# Nanobody substitutions against an IS30-like helix-turn-helix domain

The target is a bacterial protein containing a transposase IS30-like helix-turn-helix domain.

Target sequence: MATYPSLVKKRMRTFYRSLNERDRRHYAAIEALKLGHGGIGYISQVLGCDQKTISREITELESDIEPSDPLRKKEEAVNA

Starting nanobody: QVQLVESGGGLVQPGGSLRLSCAASGITGKVLFWGWYRQAPGKQRELVARSYSGRITEYADSVKGRFTISRDNDKSTVYLQMNSLKPEDTAVYYCNIDEFIRERGTTVESWGQGTQVTVSS

Folding the sequences together gives this model.
């Protein structure tokens, strides 16, 4: 399980707190996915957010990965 | 295996601009985030800019307002527009991506070889 240095954790918390509620959930979910096993618990501890919220967002993010996901198509059009 | 090739670095005067490109090949999963890091001589590699799923963008405080990360529609190339360059921006700039691999339930991180940016009069 990865253990982040204190400076990295502080930067993550600062960035997290600058985000709106929806984006906080997405950020936490992506960071948890990056860590793999135990990542939900660790990110919950680092950011101070609920593990069940992270789990639900990961499920939504995984459905967004599908090529036909409406959210992905909308995001791509906006960023073009 | 994912390969990342950075380009667009070079020598530029203070106040100038550069546009870095990162061409990716070999992607087999979904890219969850894409970004740029840099490493100046004698310093640790630091985050410059990162896009999280294309929804959220994080910038280092030292580059906010001057640098912009973007990508093309097919998501195979990521850019870093660097304006108002300062000598302190001199570094090797590295492209980085994280690819979600469904079979592993986690991401796999890939890095380019880097491109030199030198800001000097």
């Amino acid at each position: 399980m990865a253990t982040y240095p204190s400076l990295v954790k502080k930067r993550m918390r600062t960035f997290y707190r600058s985000l709106n509620e929806r984006d906080r959930r997405h950020y936490a979910a992506i960071e948890a996915l990056k860590l793999g096993h135990g990542g939900i618990g660790y990110i919950s501890q680092v950011l101070g957010c609920d593990q069940k919220t992270i789990s639900r967002e990961i499920t939504e993010l995984e459905s967004d990965i599908e090529p036909s996901d409406p959210l992905r198509k909308k995001e791509e059009a906006v960023n073009a | 295996q994912v390969q990342l090739v950075e380009s667009g670095g070079g020598l530029v005067q203070p106040g100038g601009s550069l546009r870095l490109s990162c061409a990716a090949s070999g992607i087999t999963g979904k890219v969850l985030f894409w970004g740029w890091y840099r490493q100046a001589p004698g310093k640790q590699r630091e985050l410059v800019a990162r896009s999280y799923s294309g929804r959220i963008t994080e910038y280092a405080d030292s580059v906010k307002g001057r640098f912009t990360i973007s990508r093309d529609n097919d998501k195979s190339t990521v850019y870093l527009q660097m304006n108002s360059l300062k000598p302190e921006d001199t570094a090797v700039y590295y492209c980085n991506i994280d690819e979600f691999i469904r079979e592993r339930g986690t991401t796999v991180e890939s890095w380019g070889q880097g491109t030199q940016v030198t800001v000097s009069s």

The site spans helical target residues Phe15, Arg22, Asp23, His26, Tyr27, Ile30, Glu31, Leu33, Lys34 and Glu62, plus loop residues Leu19, Ile65 and Glu66. Numbering is sequential along each chain, with no antibody scheme. All structures and outcomes are computed, with no experimental confirmation.

Every substitution is in the nanobody. Each design is compared with the baseline, the best design so far.

## Thr106Gln + Glu109Tyr

Modeling suggests that Thr106Gln + Glu109Tyr loosens binding. In baseline CDR3, Thr106 only grazes the target, while Glu109 forms a salt bridge with target Lys34. Tyrosine cannot supply that negative charge, a plausible cost, though the variant has no reliable pose to inspect.

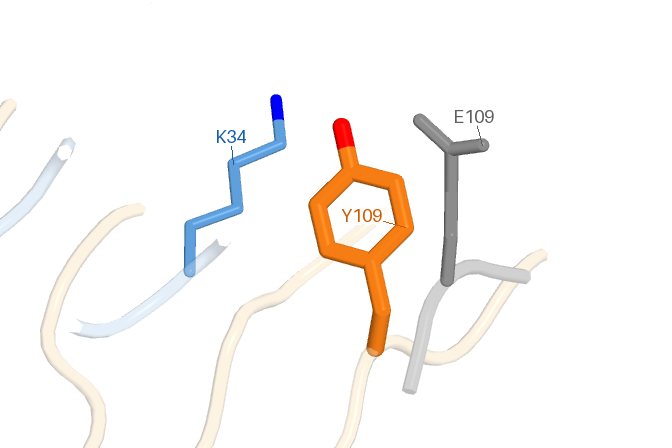
Glu109Tyr near target Lys34, with the old side chain gray, the new one orange and target residues blue. Dashes in these pictures mark polar contacts in a single prediction; some don't hold up in repeat predictions, and the text doesn't count them.

## Leu32Met + Thr106Asp

For Leu32Met + Thr106Asp, the predicted outcome is a large loss of affinity. CDR1 Leu32 normally packs against target Leu33, which Thr106 also brushes. Flexible methionine or charged aspartate may suit this nonpolar spot poorly, but the complex is too uncertain to tell.

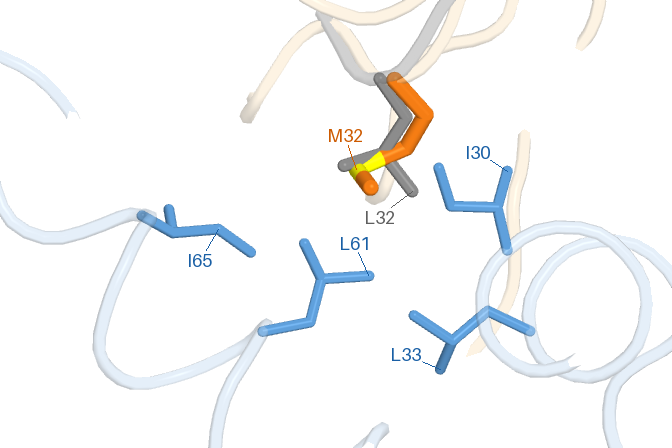
Leu32Met overlaid on the earlier pose, near target Ile30, Leu33 and Ile65.

## Glu58Phe + Arg102Thr

Introducing Glu58Phe + Arg102Thr improves predicted binding. CDR2 position 58 gives up a salt bridge with target Arg11 but keeps packing against target Phe15, now as an aromatic partner. In CDR3, Thr102 loses arginine's faint contacts with target Glu62, Ile65 and Glu66. Better nonpolar packing may explain the gain, although the pose shifts and neither substitution is isolated. Both enter the baseline.

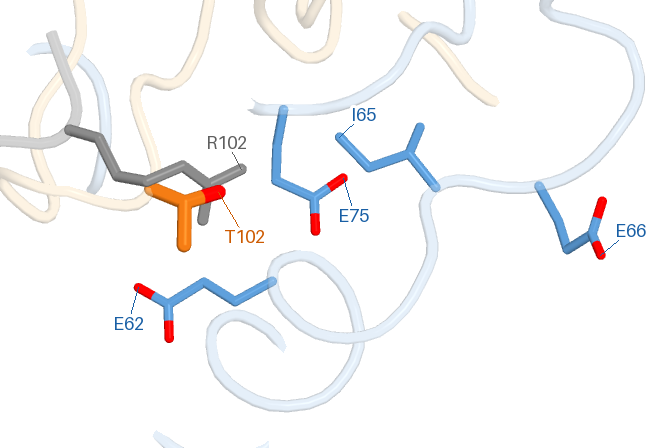
Arg102Thr near target Glu62, Ile65 and Glu66.

## Tyr52Val + Phe58Trp

Against this new baseline, Tyr52Val + Phe58Trp is predicted to be much worse. CDR2 Tyr52 lies against target Tyr27, Ile30 and Glu31 and hydrogen-bonds to that glutamate. Valine lacks both the reach and the hydroxyl, while tryptophan adds bulk beside target Phe15. No dependable pose emerges.

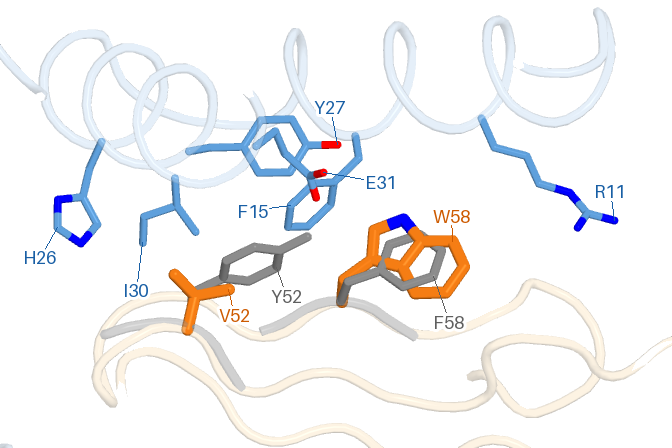
Tyr52Val + Phe58Trp overlaid on the earlier pose, near target Phe15, Tyr27, Ile30 and Glu31.

## Ser53Thr + Glu109Ile

The model suggests that Ser53Thr + Glu109Ile greatly weakens binding. CDR2 Ser53 hydrogen-bonds to target His26, and threonine retains a hydroxyl. Isoleucine, however, cannot pair with the charge of target Lys34. Losing that salt bridge is the likelier cause, though the binding mode is unresolved.

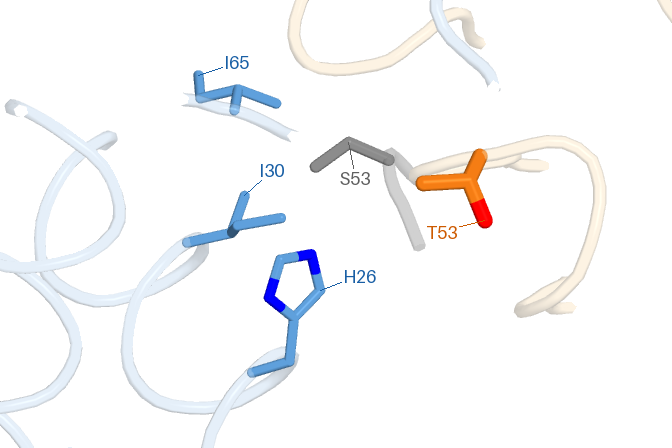
Ser53Thr overlaid on the earlier pose, near target His26, Ile30 and Ile65.

## Thr28Val + Trp34Asp

Thr28Val + Trp34Asp gives a large predicted loss of affinity, with no trustworthy pose. Neither original CDR1 residue contacts the target steadily, so contacts do not explain it. This tryptophan position usually faces the nanobody core, where aspartate could disturb the fold.

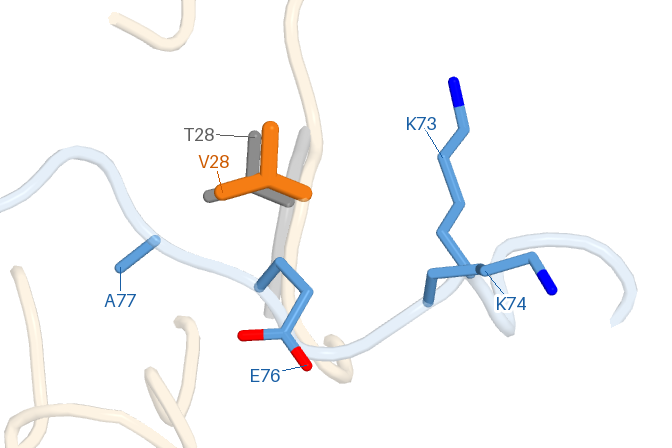
Thr28Val overlaid on the earlier pose, near target Lys73, Lys74, Glu76 and Ala77.

## Ile56Leu + Phe100Lys

With Ile56Leu + Phe100Lys comes a steep decline in modeled binding. CDR2 Ile56 nestles among target Phe15, Leu19, Asp23, His26 and Tyr27; in the shifted pose, leucine keeps all but Asp23. CDR3 position 100 trades packing on target Leu33 and Glu62 for a salt bridge with Glu62. An exposed ion pair apparently does not repay the lost packing.

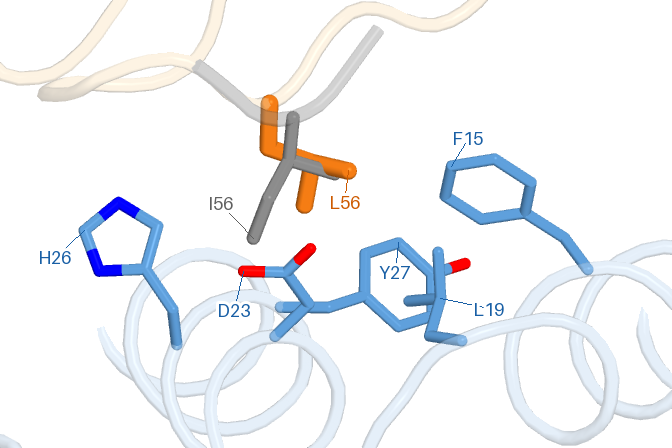
Ile56Leu among target Phe15, Leu19, Asp23, His26 and Tyr27.

## Arg50His + Phe58Trp

Compared with the baseline, Arg50His + Phe58Trp computes as far worse and cannot be placed with confidence. CDR2 Arg50 forms a salt bridge with target Glu31, despite the like charge of target Lys34 nearby. Shorter, mostly neutral histidine would probably lose that bridge. Tryptophan may also crowd target Phe15, but it has not been tested alone.

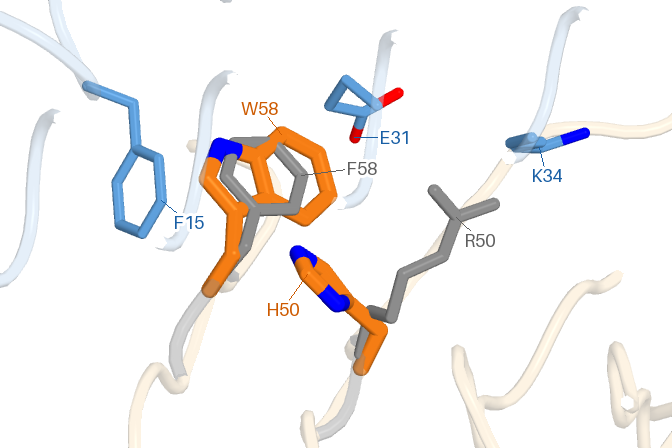
Arg50His + Phe58Trp overlaid on the earlier pose, near target Phe15, Glu31 and Lys34.

## Thr28Trp + Thr107Leu

Modeling indicates that Thr28Trp + Thr107Leu loosens binding sharply. Thr28 has no persistent target contact, but CDR3 Thr107 rests on target Leu33 and hydrogen-bonds to the backbone of target Lys34. Leucine removes the hydroxyl and both substitutions add bulk. Without a settled pose, either could be responsible.

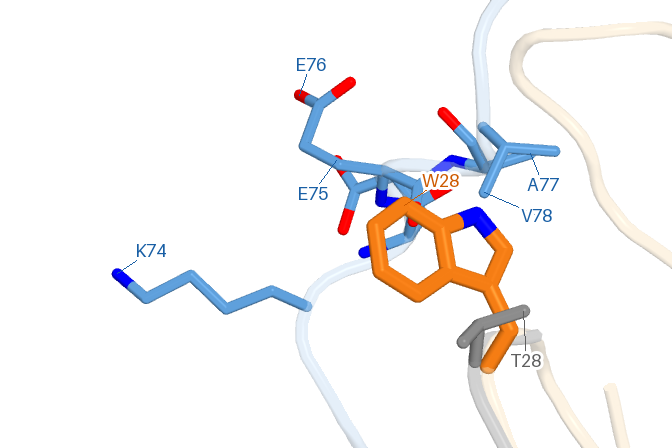
Thr28Trp overlaid on the earlier pose, near target Lys74, Glu75 and Glu76.

## Lys30Asn + Gly54Tyr

The predicted result of Lys30Asn + Gly54Tyr is a large drop in affinity, leaving the pose undetermined. CDR1 Lys30 packs against target Ile65, presumably through a long carbon chain that asparagine lacks. CDR2 Gly54 skims target His26, where a tyrosine could clash or strain the loop.

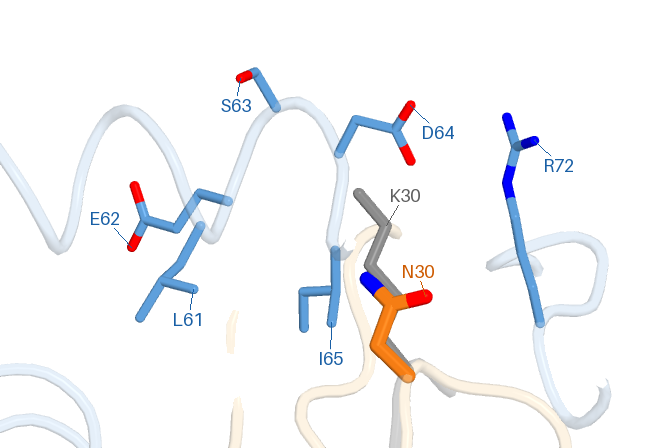
Lys30Asn overlaid on the earlier pose, near target Glu62, Asp64 and Ile65.

## Tyr52Ile + Thr102His

Introducing Tyr52Ile + Thr102His sharply reduces predicted binding and yields no reliable complex. Thr102 has no steady contact to lose, so position 52 is the stronger suspect. Like valine, isoleucine offers neither a ring against target Tyr27 and Ile30 nor a hydrogen bond to target Glu31.

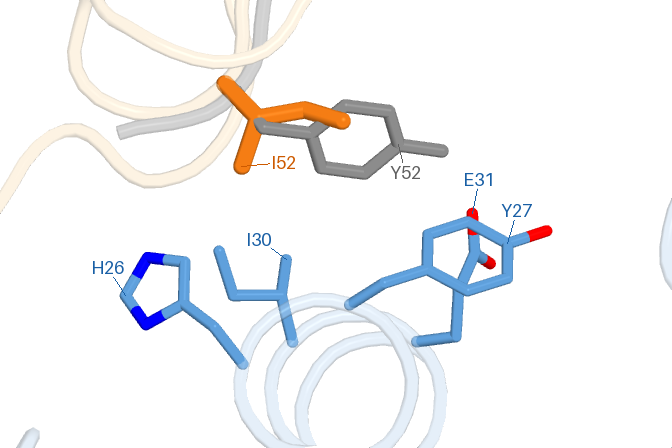
Tyr52Ile overlaid on the earlier pose, near target Tyr27, Ile30 and Glu31.

## Lys30Arg + Thr107Val

Relative to the baseline, Lys30Arg + Thr107Val is predicted to be much worse. The pose moves, and arginine only brushes target Ile65, where lysine packed. Valine packs against target Leu33 and Lys34 but loses threonine's hydrogen bond to the target backbone. Preserving charge or shape appears insufficient for this pair.

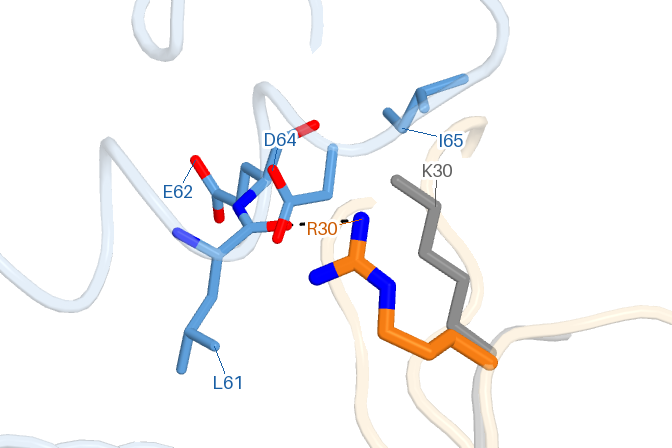
Lys30Arg near target Glu62 and Ile65, with the old binder overlaid on the new pose.

## Asp98Gly + Gly105Arg

The modeled complex suggests that Asp98Gly + Gly105Arg tightens binding substantially. In CDR3, position 98 gives up only a marginal contact with target Lys34, while position 105 goes from no steady contact to a salt bridge with target Glu62. As the pose shifts, nanobody Arg50 and Glu109 gain packing on target Lys34, and nanobody Arg55 on target His26.

Unlike Lys100 earlier, Arg105 reaches target Glu62 without replacing a packing residue. That may explain the gain, though Gly98 could also help the loop settle. Both substitutions are carried forward.

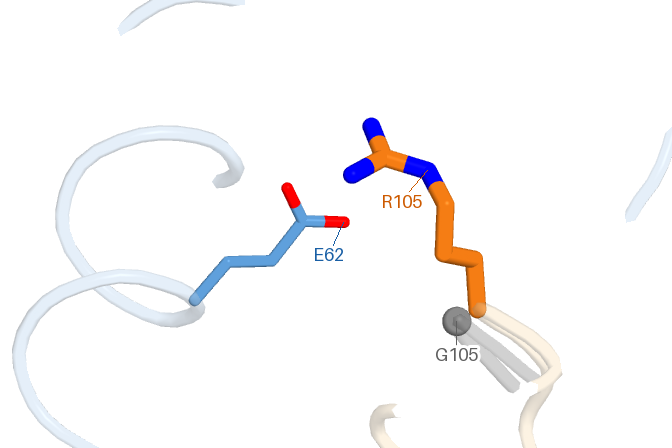
Gly105Arg beside target Glu62.

## Ser53Thr + Thr102Arg

For Ser53Thr + Thr102Arg, the predicted outcome is a gain of affinity. Thr53, like serine, packs against and hydrogen-bonds to target His26. The restored Arg102 grazes target Glu62, where threonine grazed target Ile65 and Glu66. The pose shifts and nanobody Arg50 loses its packing on target Lys34.

These contacts do not clearly explain the gain. The result does point toward Glu109Ile as the earlier liability, although the background differs. This design becomes the baseline.

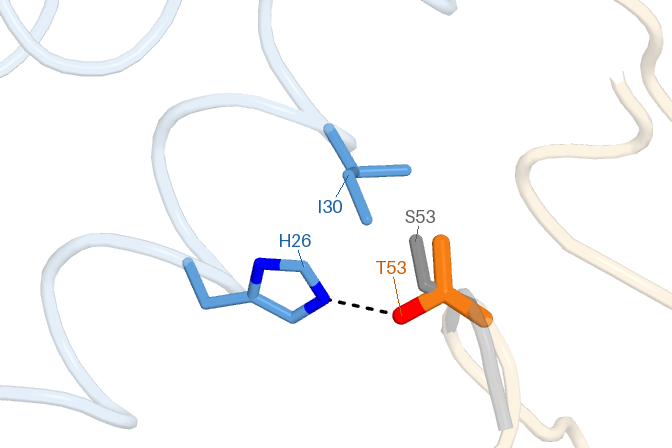
Ser53Thr near target His26 and Ile30.

## Tyr52Phe + Arg55Phe

With Tyr52Phe + Arg55Phe, modeled binding falls steeply and the pose becomes uncertain. Phe52 keeps the ring but cannot hydrogen-bond to target Glu31. CDR2 Arg55, although close to target Arg22, makes a salt bridge with target Asp23 and both packs against and hydrogen-bonds to target His26. Phenylalanine supplies none of these polar bonds, which probably accounts for the loss.

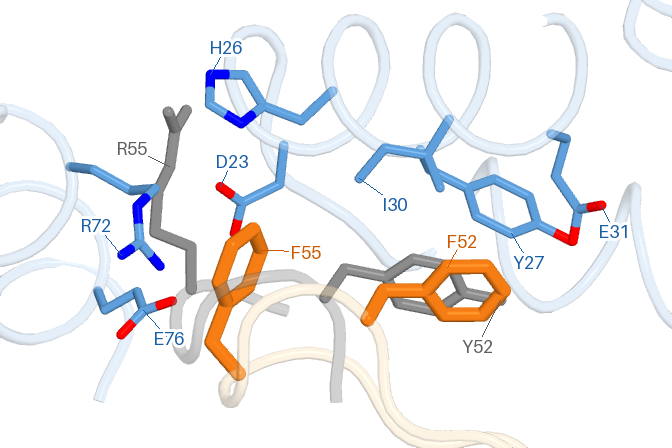
Tyr52Phe + Arg55Phe near target Asp23, His26, Tyr27 and Glu31.

## Phe33Gln + Arg102Tyr

Against the baseline, Phe33Gln + Arg102Tyr computes as worse. CDR1 Phe33 covers target Ile30 and Lys34, whereas glutamine reaches only Ile30. Tyr102, like arginine, hardly meets target Glu62.

Nanobody Leu32 and Thr107 also lose packing on target Leu33 and Lys34, respectively. New contacts from nanobody Arg55, Arg105 and Thr106, to target Arg22, Glu62 and the Leu33 backbone, seem not to offset this thinner nonpolar cover.

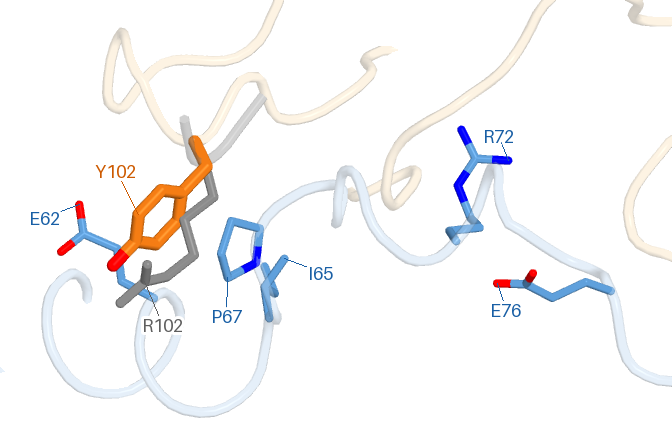
Arg102Tyr near target Glu62, Ile65 and Pro67.

## Lys30Gln + Ile56Arg

Modeling suggests that Lys30Gln + Ile56Arg greatly loosens binding, with no credible pose. Glutamine shortens the side chain resting on target Ile65. Arginine puts a long, charged group into the largely nonpolar patch around target Phe15, Leu19 and Tyr27, probably a poor match.

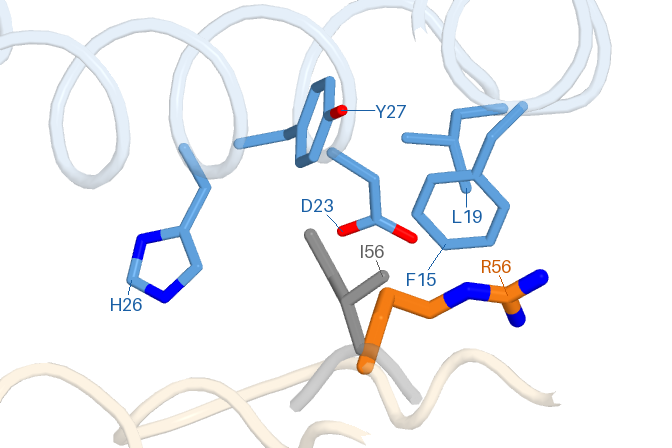
Ile56Arg overlaid on the earlier pose, among target Phe15, Leu19, Asp23, His26 and Tyr27.

## The best design and what the target favors

The best design carries Ser53Thr + Glu58Phe + Asp98Gly + Gly105Arg, with position 102 back to arginine. Its interface is confidently modeled, and its predicted binding is far better than the starting nanobody's.

Final sequence: QVQLVESGGGLVQPGGSLRLSCAASGITGKVLFWGWYRQAPGKQRELVARSYTGRITFYADSVKGRFTISRDNDKSTVYLQMNSLKPEDTAVYYCNIGEFIRERRTTVESWGQGTQVTVSS

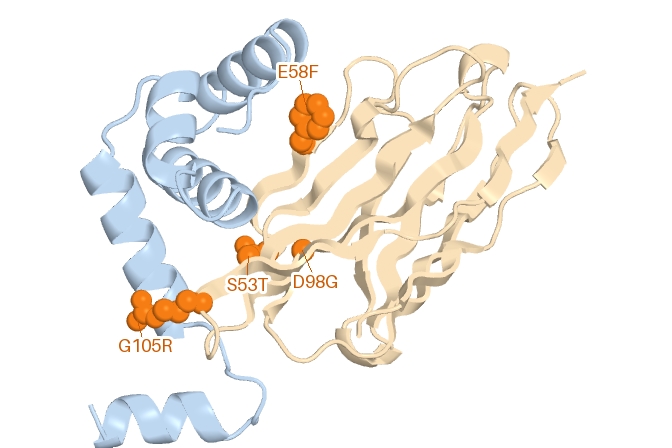
The final complex, with the target pale blue, the binder pale orange and side chains that differ from the start as orange spheres.

Because substitutions came in pairs, individual preferences are inferences. The predictions favor close nonpolar packing: nanobody Ile56 and Phe58 at the target's Phe15 patch, and nanobody Leu32, Phe33 and Phe100 across target Ile30, Leu33 and Lys34. Nanobody Lys30 suits target Ile65.

They also favor hydroxyls on nanobody Tyr52, Thr53 and Thr107, facing target Glu31, His26 and the backbone around Leu33. Complementary charges complete the interface: nanobody Arg50, Arg55 and Arg105 pair with target Glu31, Asp23 and Glu62, and nanobody Glu109 with target Lys34.

The predictions argue against removing those hydroxyls or charges, putting polar side chains in place of nonpolar packing, enlarging nanobody Gly54 or Phe58, and charging the probable core position Trp34. A new salt bridge looks most promising where it adds to the existing packing without displacing it.